Designing a minibinder against a Bacillus cereus dienelactone hydrolase domain-containing protein

A phenylalanine at the end of a beta strand marks this site on the Bacillus cereus dienelactone hydrolase domain-containing protein. The starting 82-residue binder paired a strand with that one and laid a long helix over the phenylalanine. All structures and binding effects here were computed, not measured.

Target: MNHIGFDDGKEQIEDLITSLSNSYTHIGLLGFSVGATIAWLCSTNSKIDFIIGCYGSRIRDYVHVKPSCATLLIFPEQETNFSVSSLMKALQQQRNPLLEIKQLHGEHGFLNPSTVTYNEQSTTQVYKIIDSFLMKTML

Starting binder: MSEEEEIRGRVVLIAIFEVPGSDEPFGFFVFAFNKKTGKLEVIKPPPNIKDEEELKKVKKFLLKILRFIARVLVRIYRRKRQ

In silico complex, binder last:
Amino acid sequence: MNHIGFDDGKEQIEDLITSLSNSYTHIGLLGFSVGATIAWLCSTNSKIDFIIGCYGSRIRDYVHVKPSCATLLIFPEQETNFSVSSLMKALQQQRNPLLEIKQLHGEHGFLNPSTVTYNEQSTTQVYKIIDSFLMKTML
Amino acid sequence: MSEEEEIRGRVVLIAIFEVPGSDEPFGFFVFAFNKKTGKLEVIKPPPNIKDEEELKKVKKFLLKILRFIARVLVRIYRRKRQ
């Protein structure tokens, strides 16, 4: 893993969270791609209320991380360099009640309307999943 | 201040994303409700992106999903207070 990328990203986000916790009582993270991996690495921080990570393929290098806040991970069916089903199985084996994992038809980047992989039907389903996740975990 | 404005003023959302064409490997937006207006505002701007059209697309996407999440959170806090 790139030392400058993920370690630095985690540190920057945790410093930001610390500074924001003086002014805000509820902090949520939303990460996409490498941002989802950074959010995952921050998931043990007690100041975070929830995390939503989308297509964080490099989470496969960090399956040992055990979230201490409500965490939703969203994956496509297909990624080019690894088995998504194997990653999901490894994460499910944590048996962590705070961790929710969903898979939808599509490829990396499917939520972004500006990408060639955009999938409108799957994106509509993700918004419903996010609604349910937040309602269920935040009450 | 309304109950909705108080709830919005206590929540911050941090979006973390890959920035195309940037010197930095990733960027983040910090979005929170302005306590005076109750409107969602960028508290920390994204890194410098030369491609202005690409920046607009990223901001449009992120704001859409962040506003959705904020509306869900407001609905949740209303139900808690009933």

Every mutation was in the binder, and each design was compared with the parent sequence, the best found up to that point.

Design 1 put aspartate in place of Leu62, which touched target Phe32, and isoleucine in place of Leu66, which touched target Leu30. It was predicted to be a weaker binder than its parent. Asp62 still met Phe32, but Ile66 only grazed Leu30. A charge against an aromatic face and looser packing may both have contributed.

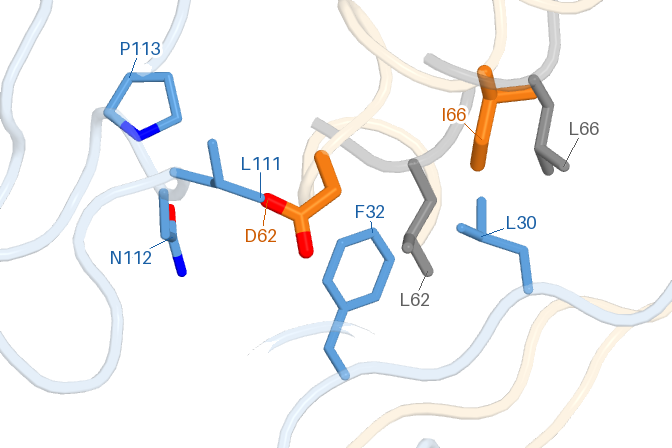
Aspartate for Leu62 and isoleucine for Leu66 near target Leu30 and Phe32, with old side chains gray, new ones orange and target residues blue. Each close-up shows one of several predicted models, with close polar atoms joined by dashes; some don't hold up in repeat predictions, and the text doesn't count them.

Design 2 had phenylalanine in place of Val11, beside target His26, and tryptophan in place of Phe26, against target Gly9 and Ile38. It outperformed the parent in the prediction and became the parent sequence. Phe11 kept the same partner, while Trp26 added target Gln12 and Ile13. The larger ring plausibly covered more of the target helix, although neither mutation was tried alone.

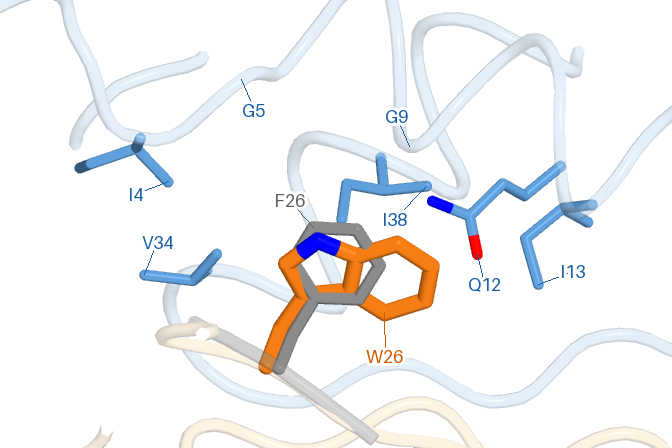
Tryptophan for Phe26 near target Gly9, Gln12, Ile13 and Ile38.

Design 3 placed asparagine at Phe68, which lay on target Tyr127, Ile130 and Asp131, and valine at Lys80, which touched target Leu139 and hydrogen-bonded to the Met138 backbone. Predicted binding stayed level, so the parent remained. Asn68 kept only Tyr127 and Val80 had no steady partner, suggesting that the lost contacts mattered little.

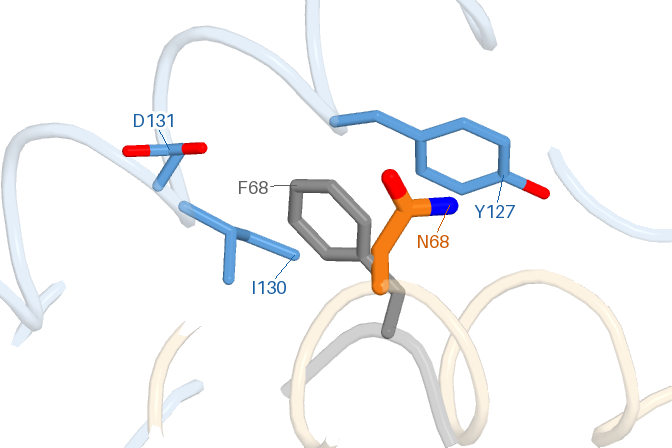
Asparagine for Phe68 near target Tyr127, Ile130 and Asp131.

Design 4 had leucine in place of Ile14, which sat against target Leu16, Leu20 and Leu29, and asparagine in place of Glu24, which brushed target Gln12. Its computed binding was indistinguishable from the parent's. Leu14 preserved the packing and the backbone bonds between strands, and Asn24 had little contact to lose.

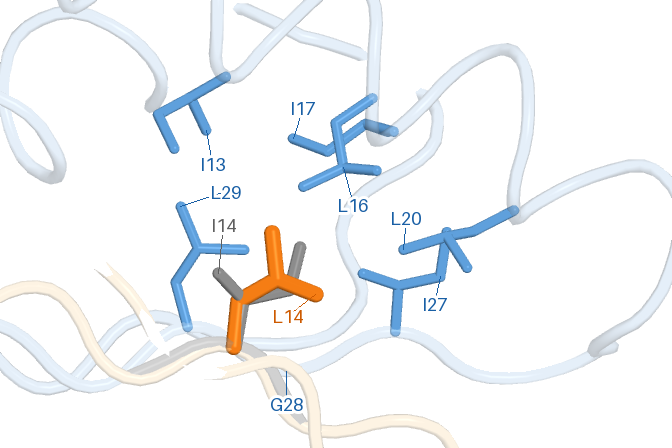
Leucine for Ile14 near target Leu16, Leu20 and Leu29.

Design 5 returned Phe11, beside target His26, to valine, and put tyrosine in place of Ile16, which nestled among target Ile13, Leu29, Gly35, Ile38 and Ala39. It was predicted to be a far weaker binder. Val11 still touched His26, but Tyr16 lost Leu29 and Ala39. A long ring with a polar tip probably fitted this nonpolar pocket poorly.

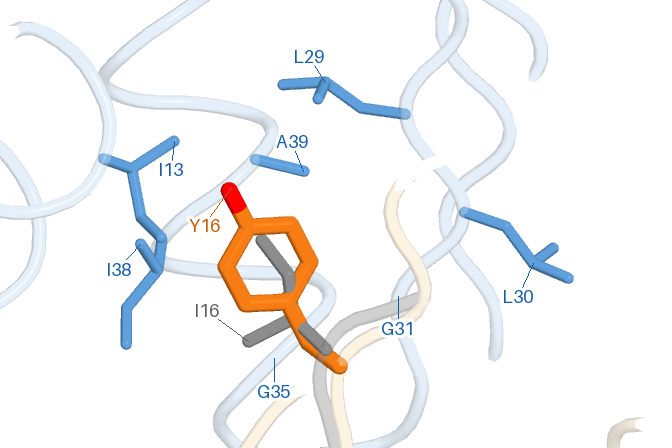
Tyrosine for Ile16 near target Ile13, Leu29, Gly35, Ile38 and Ala39.

Design 6 put tyrosine in place of both Ile7, which had no steady partner, and Phe28, which touched target Ile13 and Leu16. Valine replaced Phe11, beside target His26, and threonine replaced Val72, against target Asp131 and Leu134. This binder was predicted to outperform the parent, and all four mutations were carried forward. Tyr7 reached His26, while Val11 and Tyr28 kept their partners. Thr72, similar to valine in shape but bearing a hydroxyl, hydrogen-bonded to Asp131 and added target Met135. Those additions may explain the gain, but no single mutation can be credited.

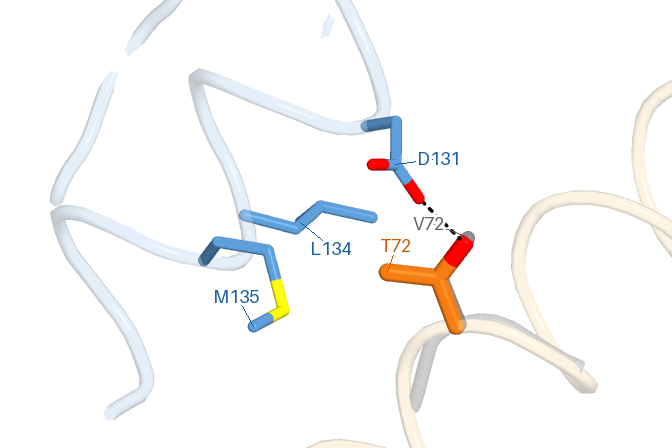
Threonine for Val72 near target Asp131, Leu134 and Met135.

Design 7 put alanine in place of Val12, which touched target Leu20, Tyr24 and Ile27, and serine in place of Leu66, on target Leu30. Tyrosines replaced Phe61, against target Phe32 and the Leu111 to Pro113 loop, and Ile65, against target Leu30, Phe32, Tyr127 and Ile130. Modelled binding held level, and the parent was kept. Ala12 and Ser66 packed less, but Tyr65 hydrogen-bonded to the backbone of Leu111, which Tyr61 no longer touched. Gains and losses may have cancelled.

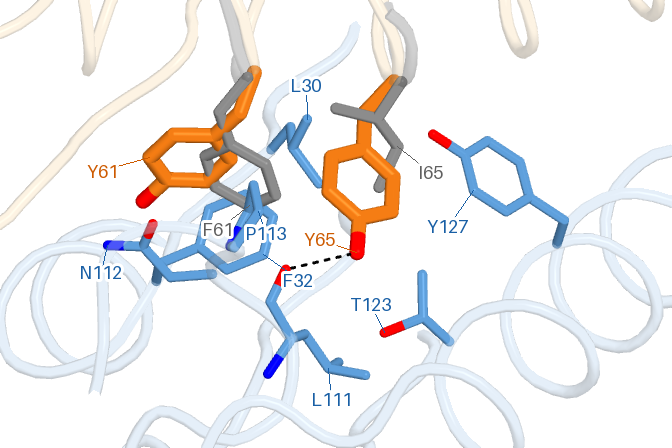
Tyrosines for Ile65 and Phe61 near target Phe32, Leu111, Pro113 and Tyr127.

Design 8 had leucine in place of Ile16, in the pocket by target Ile13 and Ala39, and valine in place of Ile65, which spanned target Leu30 to Ile130. Set against the parent, its predicted binding was inferior. Leu16 traded Ala39 for target Leu29, and the shorter Val65 missed Ile130. This design alone could not assign the cost.

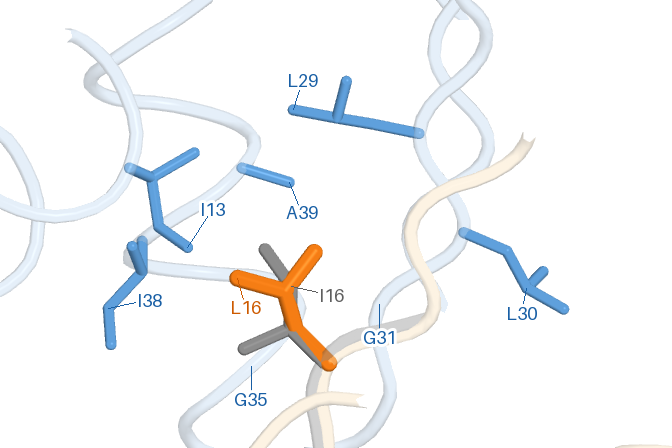
Leucine for Ile16 near target Ile13, Leu29, Gly35 and Ala39.

Design 9 again put leucine in place of pocket residue Ile16, with histidine in place of Phe68, which touched target Tyr127 and Asp131. It was predicted to be as effective a binder as the parent, which stayed. Leu16 made the same trade, and His68 kept its partners while hydrogen-bonding to Asp131. That bond brought no evident net gain.

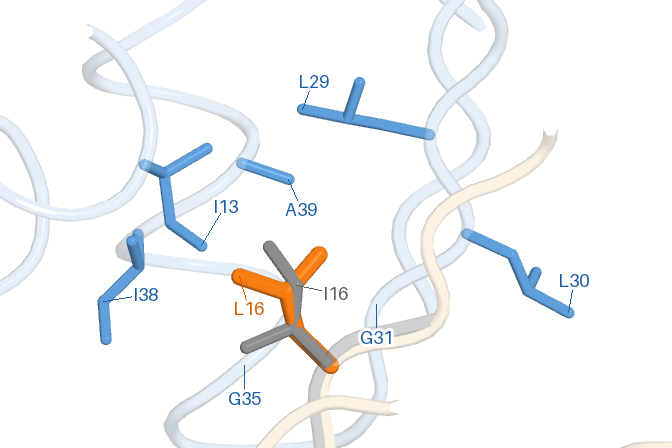
Leucine for Ile16 among target Ile13, Leu29, Ile38 and Ala39.

Design 10 paired leucine in place of the same Ile16 with glycine in place of Lys44, which only brushed target Leu16. In the model it performed like the parent. Binder Leu16 sat as before, and Gly44 had no steady contact. Leucine thus seemed acceptable in the pocket, pointing to Val65 as the likelier liability in design 8.

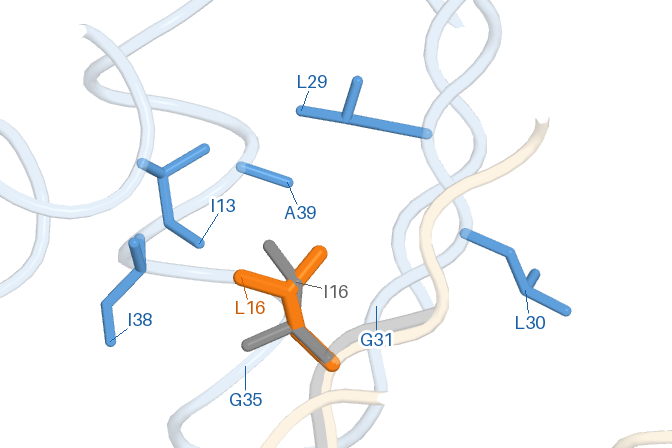
Leucine for Ile16 beside target Ile13, Leu29, Gly35 and Ile38.

Design 11 put asparagine in place of Arg10, whose backbone bonded to target Thr25 and His26, and phenylalanine in place of Tyr28, against target Ile13 and Leu16. Predicted binding fell. Both new residues kept those contacts, leaving the result unexplained locally, although binder Tyr7 lost His26 and binder Ile69 and Leu73 lost target Phe50.

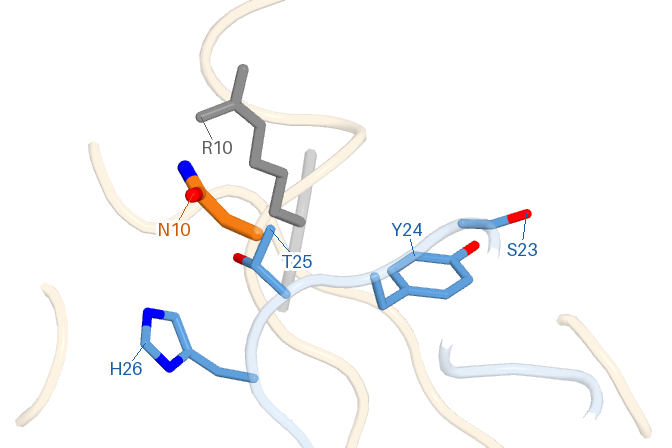
Asparagine for Arg10 near target Tyr24, Thr25 and His26.

Design 12 had asparagine in place of Glu18, which hydrogen-bonded to target Ser33 and touched Val34, and serine in place of Arg79, against target Met135. Its computed binding could not be distinguished from the parent's. Both shorter residues merely skimmed the target, so these edge contacts appeared dispensable.

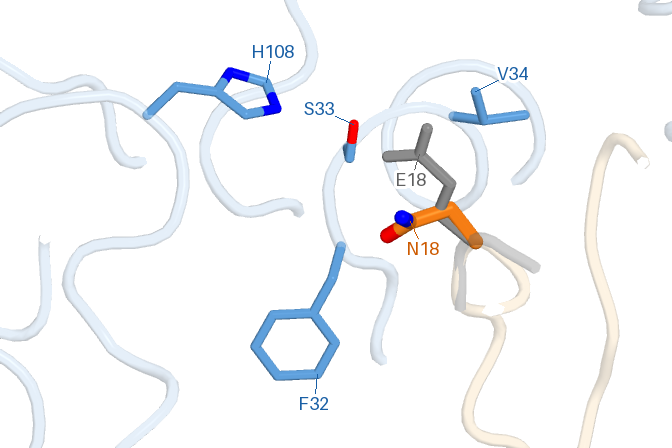
Asparagine for Glu18 near target Phe32, Ser33 and Val34.

Design 13 put asparagine in place of Val11, beside target His26, and glutamine in place of Glu18, beside target Ser33. Tyrosine replaced Phe61, on target Phe32, and glutamate replaced Leu73, against target Phe50 and Leu134. It was predicted to be a much weaker binder. Asn11 and Gln18 largely kept their contacts, and Tyr61 added a hydrogen bond to target Tyr55. Glu73, however, left its nonpolar partners for target Met138, and binder Arg10 lost its backbone bonds. A charge in that greasy patch was a likely cause.

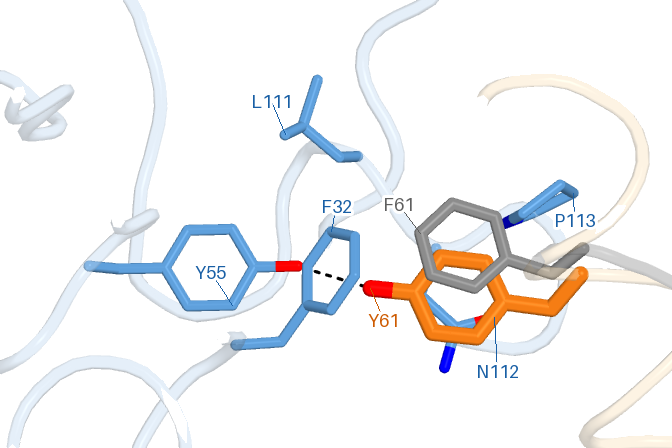
Tyrosine for Phe61 near target Phe32, Tyr55, Leu111 and Pro113.

Design 14 had serine in place of Leu13, which lay over target Gly28 and Phe50, and phenylalanine in place of Leu66, on target Leu30. It underperformed the parent by a wide predicted margin. Phe66 still touched Leu30, whereas Ser13 scarcely reached its partners. The small polar residue probably left a gap, though crowding by Phe66 could have contributed.

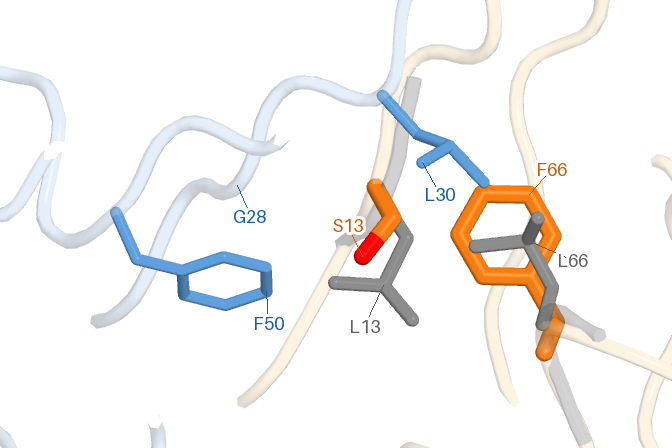
Serine for Leu13 and phenylalanine for Leu66 near target Gly28, Leu30 and Phe50.

Design 15 put tyrosine in place of Phe61, against target Phe32 and the neighbouring loop, and alanine in place of Ile69, against target Phe50, Ile130 and Leu134. Modelled binding fell sharply. Tyr61 lost only target Leu111, while Ala69 made little contact at all. Since design 7 had tolerated Tyr61, a cavity at position 69 was the likelier cause.

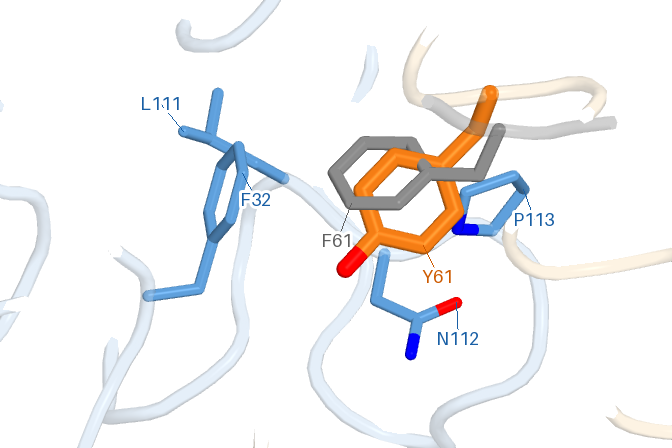
Tyrosine for Phe61 near target Phe32, Leu111, Asn112 and Pro113.

Design 16 put leucine in place of both Val11, beside target His26, and Val30, against target Leu16 and Leu20. Asparagine replaced Val12, by target Leu20, Tyr24 and Ile27, and aspartate replaced Ile65, by target Leu30 and Phe32. Its computed binding was inferior to the parent's. Leu11 reached additional nonpolar residues, but Asn12 and binder Leu30 kept only Leu20 as a packing partner. Asp65 hydrogen-bonded to target Tyr127 yet lost target Leu30 and Ile130. Polar groups in nonpolar surroundings may have outweighed the gains.

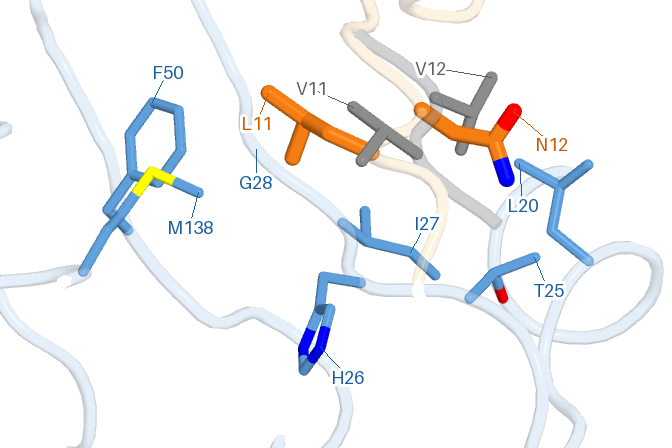
Asparagine for Val12 and leucine for Val11 near target Leu20, His26, Ile27 and Phe50.

Design 17 had histidine in place of Arg10, backbone-bonded to target Thr25 and His26, and valine in place of pocket residue Ile16. It was predicted to be a weaker binder than the parent. His10 kept the bonds, while Val16 lost target Ile38 and Ala39. Valine probably underfilled the pocket, although the other design lacking Arg10 had also fared worse.

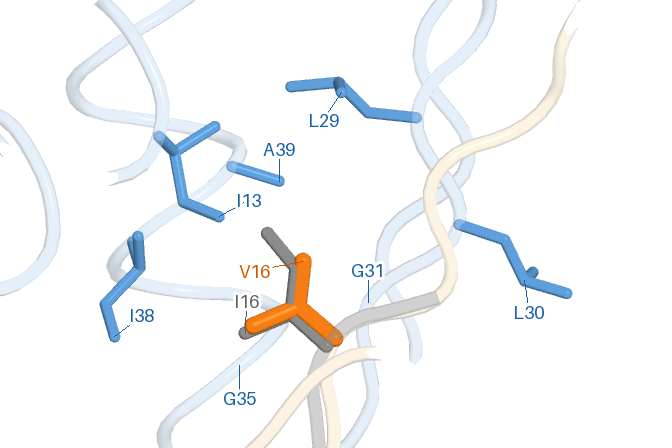
Valine for Ile16 near target Ile13, Gly35, Ile38 and Ala39.

Design 18 put leucine in place of Val12, by target Leu20, and aspartate in place of Leu13, over target Gly28 and Phe50. Valine replaced Ile69, between target Phe50, Ile130 and Leu134, and leucine replaced Ile76, along target Leu134 to Leu139. The model placed it far below the parent. Leu12 kept its partners and Leu76 lost Leu139, but Asp13 made only glancing contact and Val69 kept just Leu134. Stripping nonpolar cover from Phe50 probably did much of the damage.

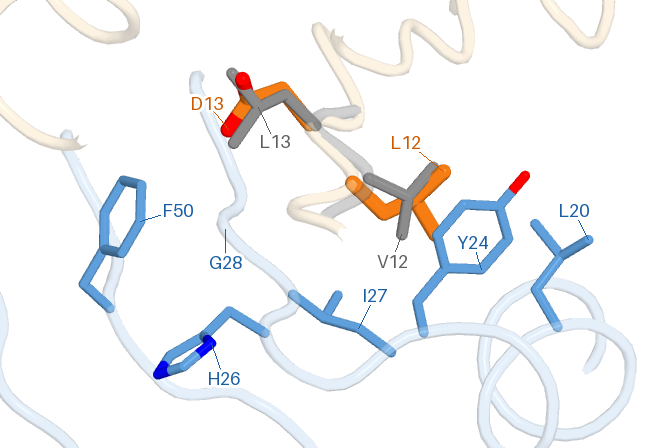
Leucine for Val12 and aspartate for Leu13 near target Leu20, Ile27, Gly28 and Phe50.

Design 19 put leucine in place of both Val12, by target Leu20, and Ile69, against target Phe50. Proline replaced Glu24, hydrogen-bonded to target Gln12, and glutamine replaced Arg75, salt-bridged to target Asp131. Predicted binding dropped. Both polar interactions vanished and Leu69 missed Phe50. Leu12 kept its partners, but binder Ile14 and Val30 lost Leu20, perhaps through crowding. The causes could not be separated.

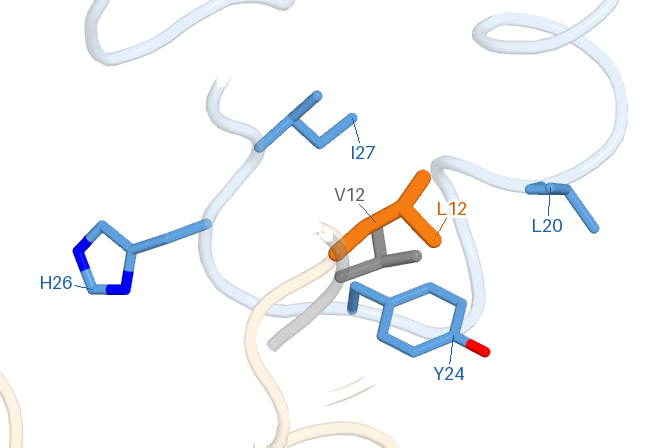
Leucine for Val12 near target Leu20, Tyr24, His26 and Ile27.

Design 6 was the best overall, with a confidently modelled interface and far better predicted binding than the start. It differed from the starting binder by Tyr7, Trp26, Tyr28 and Thr72.

Final binder: MSEEEEYRGRVVLIAIFEVPGSDEPWGYFVFAFNKKTGKLEVIKPPPNIKDEEELKKVKKFLLKILRFIARTLVRIYRRKRQ

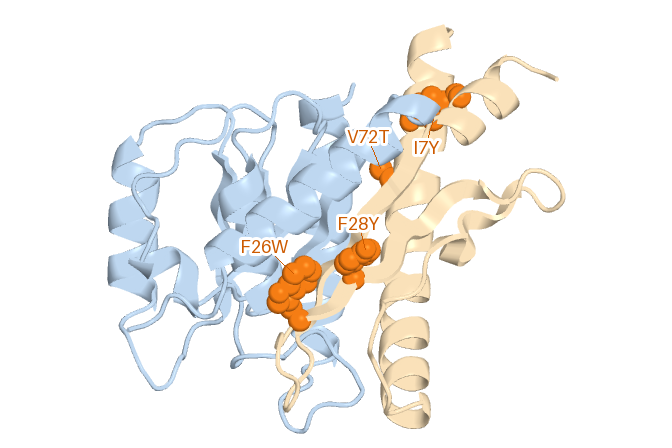
The final complex, with the target pale blue, the binder pale orange and side chains differing from the start as orange spheres.

The predictions favored a binder strand whose backbone, at positions 12, 14 and 16, paired with the target strand from His26 to Phe32, with nonpolar packing on both faces. On one face, isoleucine or leucine suited positions 14 and 16, while designs with valine or tyrosine at 16 fared worse. On the other, Leu13, Ile69 and Leu73 covered target Phe50, and every design that shortened them or made them polar was predicted to bind far more weakly. Around target Phe32, the model accepted an aromatic residue at 61 and isoleucine or tyrosine at 65, but disfavored designs with aspartate at 62 or 65.

The favored combinations also included Trp26 and Tyr28 against the target helix bearing Ile13, Tyr7 by target His26, and Thr72 bonded to target Asp131, though their separate contributions remained unknown. Binder positions 18, 44, 68, 79 and 80 appeared permissive. Above all, the predictions favored keeping charges and cavities out of the nonpolar centre.